The target is an FkbM family methyltransferase from Pseudomonas aeruginosa. The site spans two of its strands and the neighboring helices and loops.

Target sequence: MPFVSYAQNLEDVRLWRALKLFPRGFYIDVGANHPRIDSVTLAFYERGWRGINIEPLPHLHRELERERPEDLNLNLAIGEREGRATLYEMAASGLSTLDPELAGQRQAEGCTATPREVKVSTLDAICAAHVEGPIHFLKIDVEGLEGAVLRGL

Starting minibinder, 89 residues: DRRRRVLEAYRFERPDGRRVEIIPSDARRRRGQPRPRVPVPLDDDLEPAGPVIVIKGDPRRLPRIAAALIRRLRADGFRLVDRDRAVVR

Predicted starting complex, target first:
């Protein structure tokens, strides 16, 4: 049976080659975005995998709740410390960032960057609160990934 | 043409046997086109079990941030044991 890929750069194919021996693995998707378009995790969800989808934009979080009812869907951003922060939404790409310098660079390239206040947590706090077993894969938006890998994946 | 992005995988192992794989992936900022389903042959890539981390982001920043993550893994006792340059089709 061929593997059906949804990911932007075939990341799900690469992950599947590494992890296909696990029938029901667990993932964390930081910056999950759309539940289907360019999704790294949908192919796994369709195969019975479950996980945590972390998405700061409310309309995307609502889409995730609709399409991923068996996942844990969190409406927050991941950053270095808990609190609130300004998230810059890039209208044309659907990418978002907590880094104002990156947002400025994208604005200089012609992208609209819309600021939004969002709730922020750390990946360590999310894992401590919601993860009890192994994490088979983690997809991280690089703008918010500090320190999380060091906590014993 | 038909050349696809090559996704490099960096595999790390601690002396206690814990493993981590890191896969950097450049984000493209286009949302306007749904991807068609792509059948992919999935034979012979039996990799040892361990968490895999996909680091996705802006191509201008990704190499620097990936390098910083790799340095943190090395400071925590992980060492690079393998590097895979599979062509993704």
């Amino acid at each position: 049976m061929p593997f059906v890929s949804y990911a932007q750069n075939l990341e799900d194919v690469r992950l599947w080659r590494a992890l296909k021996l696990f029938p029901r693995g667990f993932y964390i998707d930081v910056g999950a975005n759309h539940p289907r378009i360019d999704s790294v995790t949908l192919a796994f969800y369709e195969r019975g995998w479950r996980g945590i989808n972390i998405e700061p934009l409310p309309h995307l979080h609502r889409e995730l709740e609709r399409e991923r009812p068996e996942d844990l869907n969190l409406n927050l951003a991941i950053g270095e410390r808990e609190g609130r922060a300004t998230l810059y939404e890039m209208a044309a790409s659907g990418l978002s960032t907590l880094d104002p310098e990156l947002a400025g660079q994208r604005q200089a390239e012609g992208c609209t960057a819309t600021p939004r206040e969002v709730k922020v947590s750390t990946l360590d706090a999310i894992c401590a609160a919601h993860v009890e077993g192994p994490i088979h894969f983690l997809k991280i938006d690089v703008e918010g990934l500090e320190g999380a890998v060091l906590r014993g994946l | 043409d038909r050349r696809r992005r090559v996704l490099e995988a960096y595999r790390f192992e601690r002396p206690d046997g814990r493993r981590v794989e890191i896969i950097p992936s450049d984000a493209r900022r286009r949302r306007g086109q749904p991807r068609p389903r792509v059948p992919v042959p999935l034979d012979d890539d039996l990799e040892p079990a361990g968490p895999v981390i996909v680091i996705k982001g802006d191509p201008r920043r990704l190499p620097r941030i990936a390098a910083a993550l790799i340095r943190r893994l090395r400071a925590d006792g992980f060492r690079l044991v393998d590097r895979d340059r599979a062509v993704v089709r």

The binder's fourth strand, through Val52, Val54 and Lys56, pairs backbone to backbone with the target from His136 to Val142. Binder Lys56 also forms a salt bridge with target Glu11, while binder Glu21 and Asp84 meet target Arg14. All structures and effects on binding here are computational predictions, not measurements.

Q: Should I prioritize Val40 to Leu with Leu73 to Arg when choosing binders to make?

A: No, predicted binding falls, so the starting design remains the parent. Leu40 lies against target Met1, Pro2, Phe3 and Trp16 but leaves Val13, and the backbone bond to Phe3 shifts to binder Val38. Arg73 bonds to the backbone of target Leu153, where leucine had no lasting contact. Either edit could be responsible.

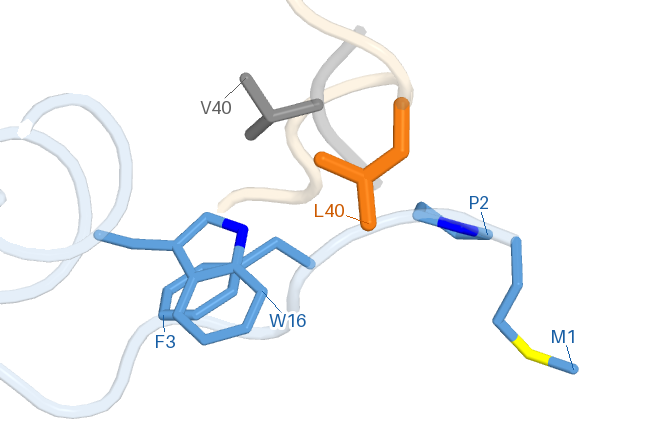
Val40 to Leu by target Met1, Pro2, Phe3 and Trp16, with the old binder overlaid on the new pose, the old side chain gray, the new orange and target residues blue. The close-ups each come from a single predicted structure, whose polar contacts are dashed; the description keeps to bonds found in a majority of the models.

Q: Could you tell me whether Arg31 to Lys with Arg89 to Gln tends to improve or spoil binding?

A: It is predicted to do neither, and the parent stays. Binder position 31 loses only glancing contact with target Asn33, Ile37 and Ser93, and position 89 grazes target Leu10 either way.

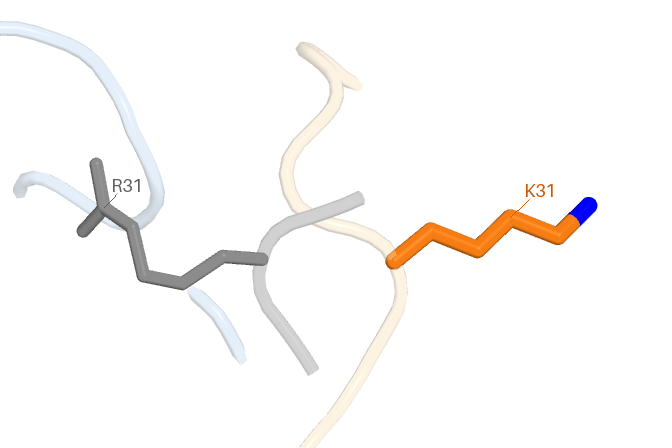
Arg31 to Lys, with the old binder overlaid and no target residue close enough to draw.

Q: If we swap in Pro36 to Arg and Pro51 to Phe, does the binder hold on any differently?

A: Yes, it is predicted to hold on better, and both edits enter the parent. Both prolines only skimmed the target. Arg36 pairs its backbone with target Ser5, bonds to the backbone of Ala7 and rests on Leu10. Phe51 covers target Ile135 through Leu138. Proline lacks a backbone NH, so replacing it plausibly helps these strands pair, though neither edit is tested alone.

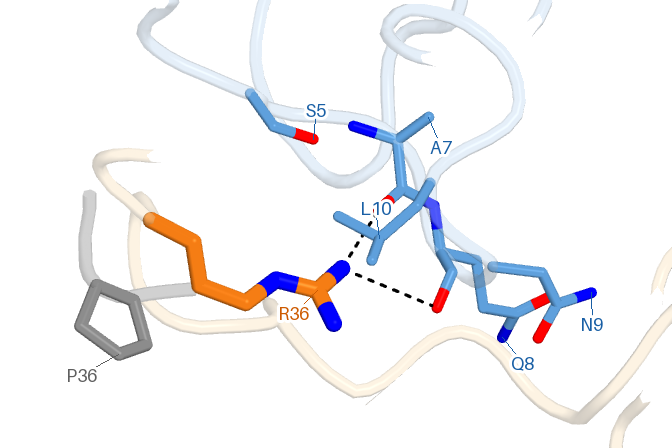
Pro36 to Arg by target Ser5, Ala7 and Leu10, with the old binder overlaid.

Q: Should I prioritize Arg35 to His with Val52 to Trp?

A: No, computed binding falls, and the parent stays. His35 keeps arginine's contacts with target Val4 and Tyr6. Trp52 retains valine's strand pairing and contacts with target Leu15 and Leu19, adding Arg14, Ala18 and Phe137. Its large ring may crowd a spot that suits valine.

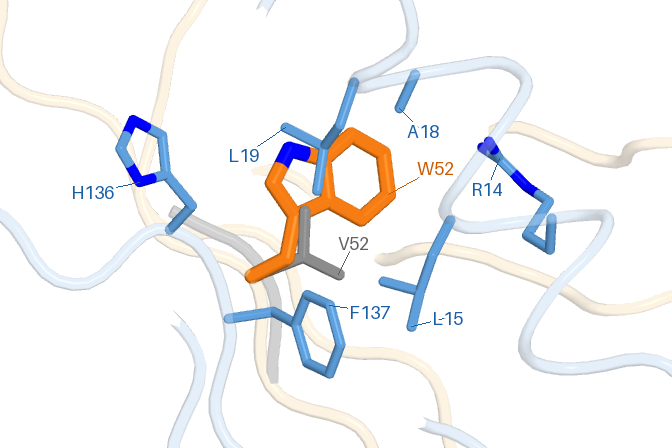
Val52 to Trp among target Arg14, Leu15, Ala18, Leu19 and Phe137.

Q: Does Asp44 to Glu with Leu73 to Ser tend to improve or spoil binding?

A: It is predicted to spoil it badly, and neither edit is kept. Glu44 preserves the salt bridge to target Arg17, but Ser73 loses the contact that leucine makes with target Leu153 in this parent. A small polar residue replacing a hydrophobic one in the binder's helix seems the likelier cause.

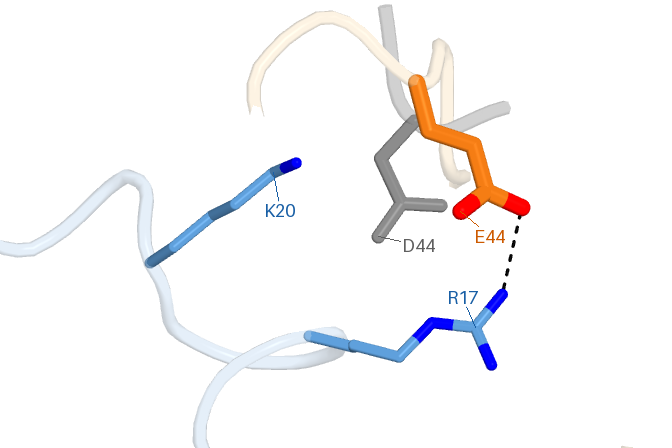
Asp44 to Glu beside target Arg17 and Lys20.

Q: With Arg36 to His and Ala66 to Val, does the binder hold on any differently?

A: Not really; the modelled hold is similar, and the parent stays. His36 keeps the backbone pairing with target Ser5 while losing Ala7 and Leu10, suggesting that arginine's side chain is dispensable. Binder position 66, in the helix, has no stable target contact either way.

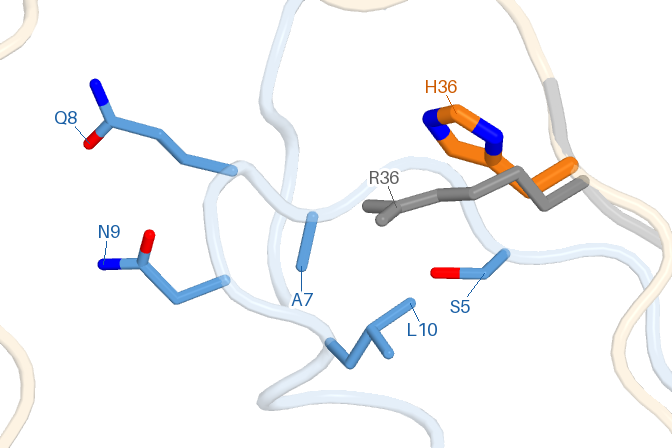
Arg36 to His near target Ser5, Ala7 and Leu10.

Q: Should Glu21 to Gly with Leu69 to Met be a priority?

A: There is no particular reason; predicted binding is about unchanged, so the parent stays. In this parent Glu21 only brushes target Arg14 and Ala18, so glycine gives up little. Met69 settles on target Val149, where leucine skimmed Leu150 and Leu153.

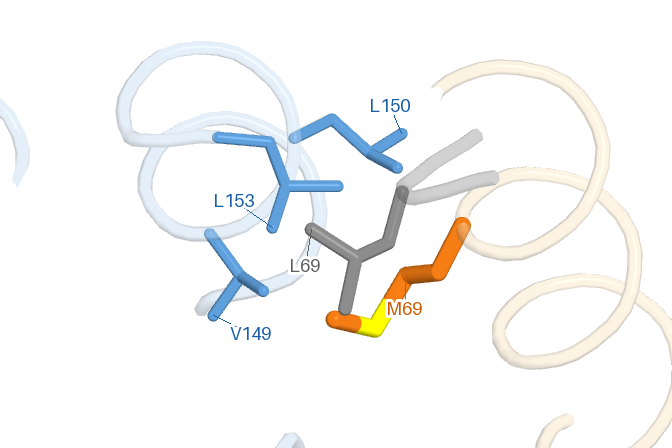
Leu69 to Met near target Val149, Leu150 and Leu153.

Q: Could you say whether Arg28 to Asn with Asp84 to Glu helps or harms binding?

A: It seems to do neither in the prediction, and the parent stays. Asn28 loses arginine's loop contacts with target Gln8. The longer Glu84 keeps the salt bridge to target Arg14 and adds one to Arg17. The effects may cancel, or both may be small.

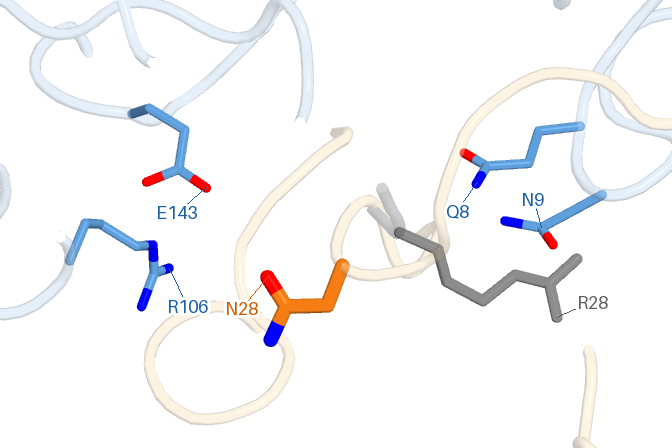
Arg28 to Asn with target Gln8, Asn9, Arg106 and Glu143.

Q: If we swap in Val52 to Trp and Arg72 to Tyr, does the hold change?

A: Yes, it is predicted to weaken, and the parent stays. Tyr72 still leans on target Leu150 but loses arginine's hydrogen bond to its backbone. Trp52 again spreads onto target Arg14, Ala18 and Phe137. A second setback with a different companion edit strengthens the suspicion that tryptophan is too bulky here.

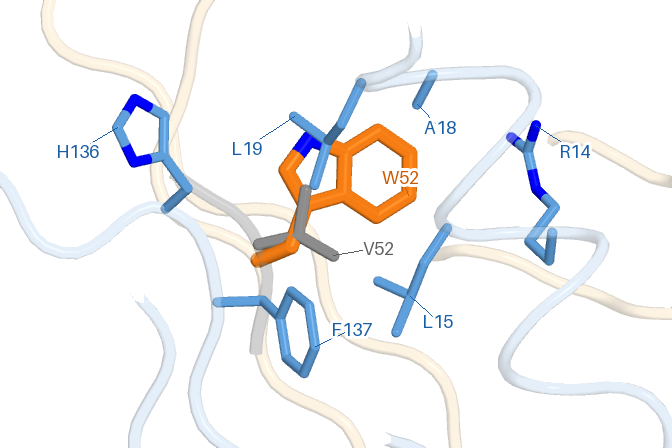
Val52 to Trp beside target Leu15, Ala18, Leu19, His136 and Phe137.

Q: Should I prioritize Ala68 to Ile with Leu73 to Arg?

A: No, predicted binding falls sharply, and the parent stays. Ile68 sits against target Leu150, which alanine hardly reached. Arg73 keeps contact with target Leu153 and adds a bond to its backbone. These contacts do not explain the drop. However, every variant replacing binder Leu73 has fared worse, so it may support the helix's hydrophobic packing.

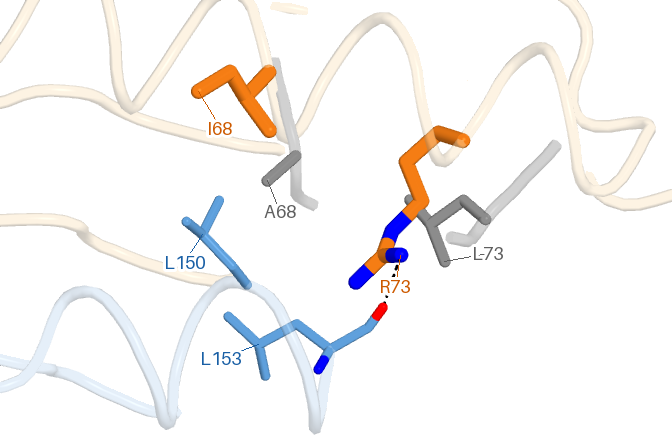
Leu73 to Arg and Ala68 to Ile by target Leu150 and Leu153.

Q: Would Arg35 to Phe with Arg36 to Gln tend to improve or spoil binding?

A: Neither is expected, and the parent stays. Phe35 lies on target Val4 and Tyr6 as arginine did, so the charge seems unnecessary. Gln36 loses target Ala7 and Leu10 but, like histidine, preserves the backbone pairing with Ser5.

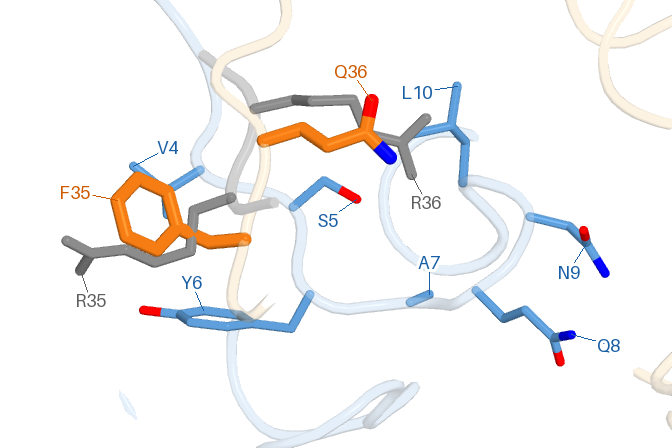
Arg36 to Gln and Arg35 to Phe along target Val4 through Leu10.

Q: With Val54 to Ala and Asp58 to Thr, does the binder hold on any differently?

A: Yes, its computed hold weakens, and both edits are dropped. Ala54 keeps the strand pairing and contacts with target Leu15 and Lys139 but no longer reaches Glu11. Neutral Thr58 loses the loop's salt bridge to target Arg106. Thinner packing, the missing charge or both could account for the result.

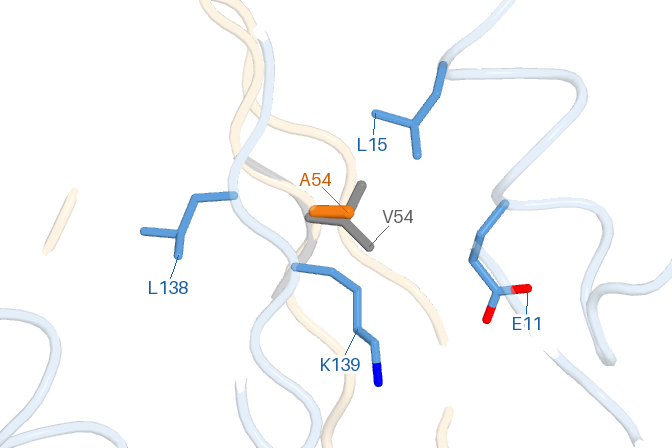
Val54 to Ala among target Glu11, Leu15, Leu138 and Lys139.

Q: Should I prioritize Val6 to Gly with Glu47 to Arg?

A: Yes, predicted binding rises, and this variant becomes the parent. Neither loop position contacts the target consistently before or after, so direct contacts offer no explanation. Elsewhere, binder Ala9 meets target Arg14, binder Ala27 meets target Leu95, and binder Asp84 gains a salt bridge to target Arg17. The effect may be indirect.

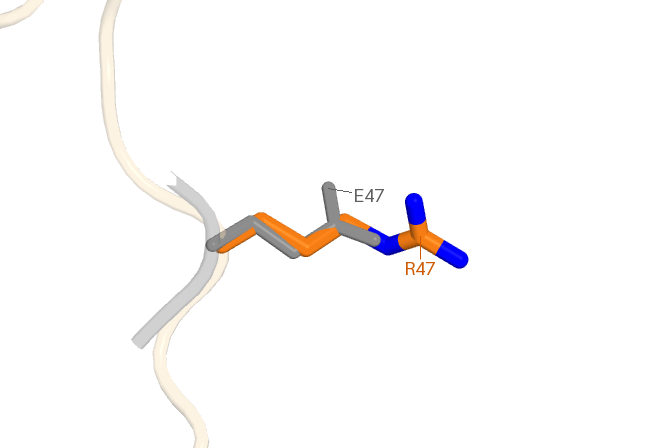
Glu47 to Arg, with no target residue close enough to draw.

Q: Could you tell me whether Arg30 to Ser with Phe51 to Gln improves or spoils binding?

A: It is predicted to do neither, so the parent stays. Ser30 hydrogen bonds to target Asp38 in place of Asn33. Gln51 keeps target Leu153 but gives up phenylalanine's contacts with Ile135 through Leu138 and Val149. The aromatic ring therefore looks less important than its broad contact suggests.

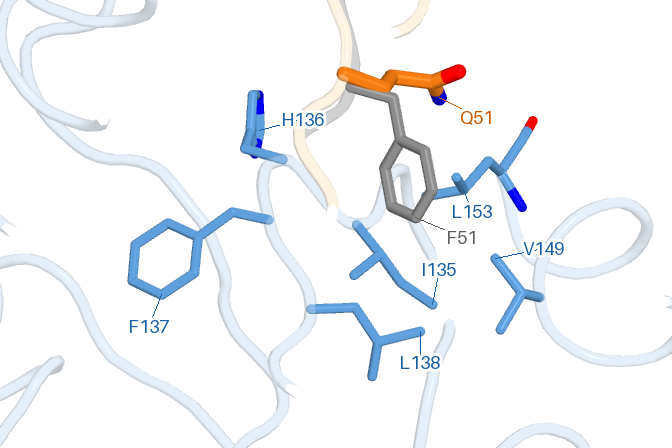
Phe51 to Gln near target Ile135 through Leu138, Val149 and Leu153.

Q: If we swap in Arg30 to Pro and Gly50 to Asp, does the hold change?

A: Yes, the binder is predicted to hold on better, and both edits are carried forward. Pro30 loses the hydrogen bond to target Asn33 and only grazes Gln8. Asp50, like glycine, skims target Leu19, Ile135 and His136, and now Phe22 too. Both edits restrict backbone freedom and may steady their loops. Elsewhere, binder Gly32 gains a backbone bond to target Asp38, and binder Glu21 regains its salt bridge to target Arg14.

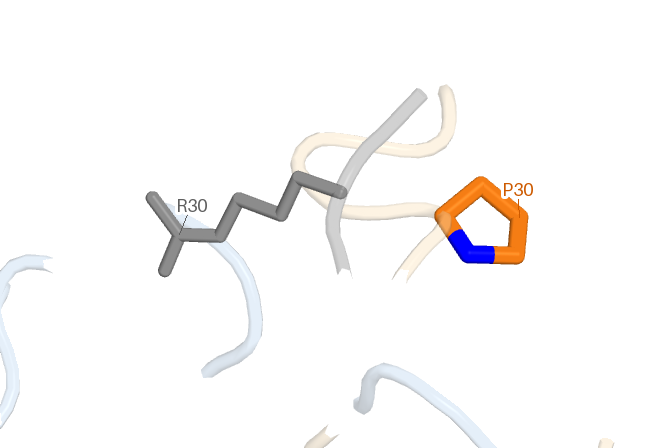
Arg30 to Pro, with the old binder overlaid and no target residue close enough to draw.

Q: Should Gln33 to Ile with Arg83 to Ser be a priority?

A: There is no particular reason; computed binding is much the same, and the parent stays. Ile33 loses only a faint loop contact with target Asp38. Binder position 83, in the fifth strand, has no lasting target contact with either side chain.

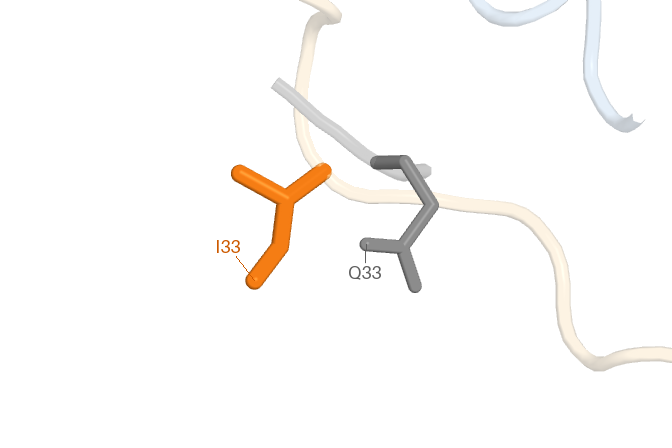
Gln33 to Ile, with no target residue near enough to show.

Q: Does Arg72 to Trp with Arg85 to Ala tend to improve or spoil binding?

A: Neither, by the prediction, and the parent stays. Trp72 remains against target Leu153 but loses the bond to Leu150's backbone, and Ala85 loses a backbone bond to target Arg14. Those bonds may be dispensable, or offset by new contacts such as binder Leu46 on target Arg14.

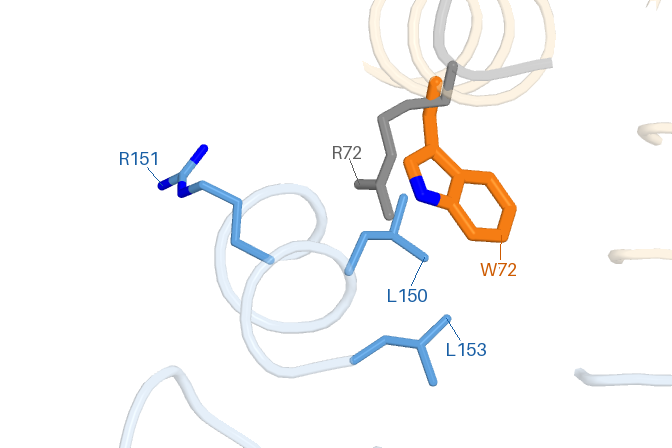
Arg72 to Trp by target Leu150, Arg151 and Leu153.

Q: Which design is best overall?

A: It carries Val6 to Gly, Arg30 to Pro, Pro36 to Arg, Glu47 to Arg, Gly50 to Asp and Pro51 to Phe. Its predicted binding is far better than the starting design's, and its interface is modelled with confidence.

Final sequence: DRRRRGLEAYRFERPDGRRVEIIPSDARRPRGQPRRRVPVPLDDDLRPADFVIVIKGDPRRLPRIAAALIRRLRADGFRLVDRDRAVVR

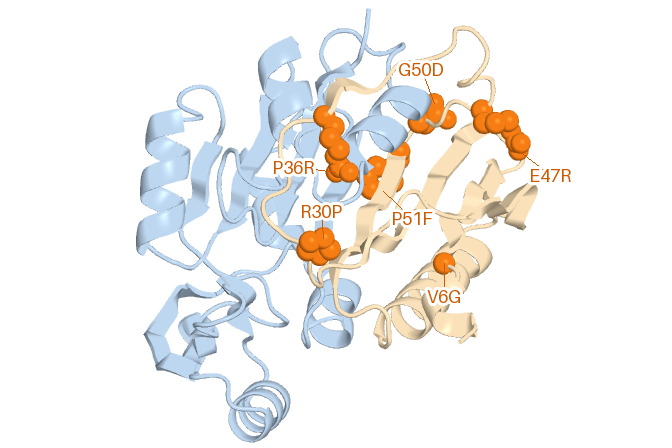
The whole final complex, with the target pale blue, the binder pale orange and side chains that differ from the start as orange spheres.

Q: What does this target want from a binder?

A: The predictions favor backbone pairing along both target strands. Against target His136 to Val142, that comes with compact, branched hydrophobic side chains at binder Val52 and Val54, and a positive Lys56 facing target Glu11. Against target Phe3 and Ser5, it comes from binder Val38 and position 36, where Arg, His and Gln all serve. Binder position 51 accepts Phe or Gln.

Around these strands, the favored design keeps hydrophobic Leu73 in its helix and sets acidic residues against the target's basic ones: binder Glu21 and Asp84 at target Arg14, binder Asp44 at target Arg17, and binder Asp45 at target Lys20. Loop edits can help even with little direct contact.

The predictions argue against proline at binder positions 36 and 51, tryptophan at 52, Arg or Ser at 73, and shrinking Val54 while removing the charge of Asp58. Because the edits all come in pairs, each preference at a single position remains an inference.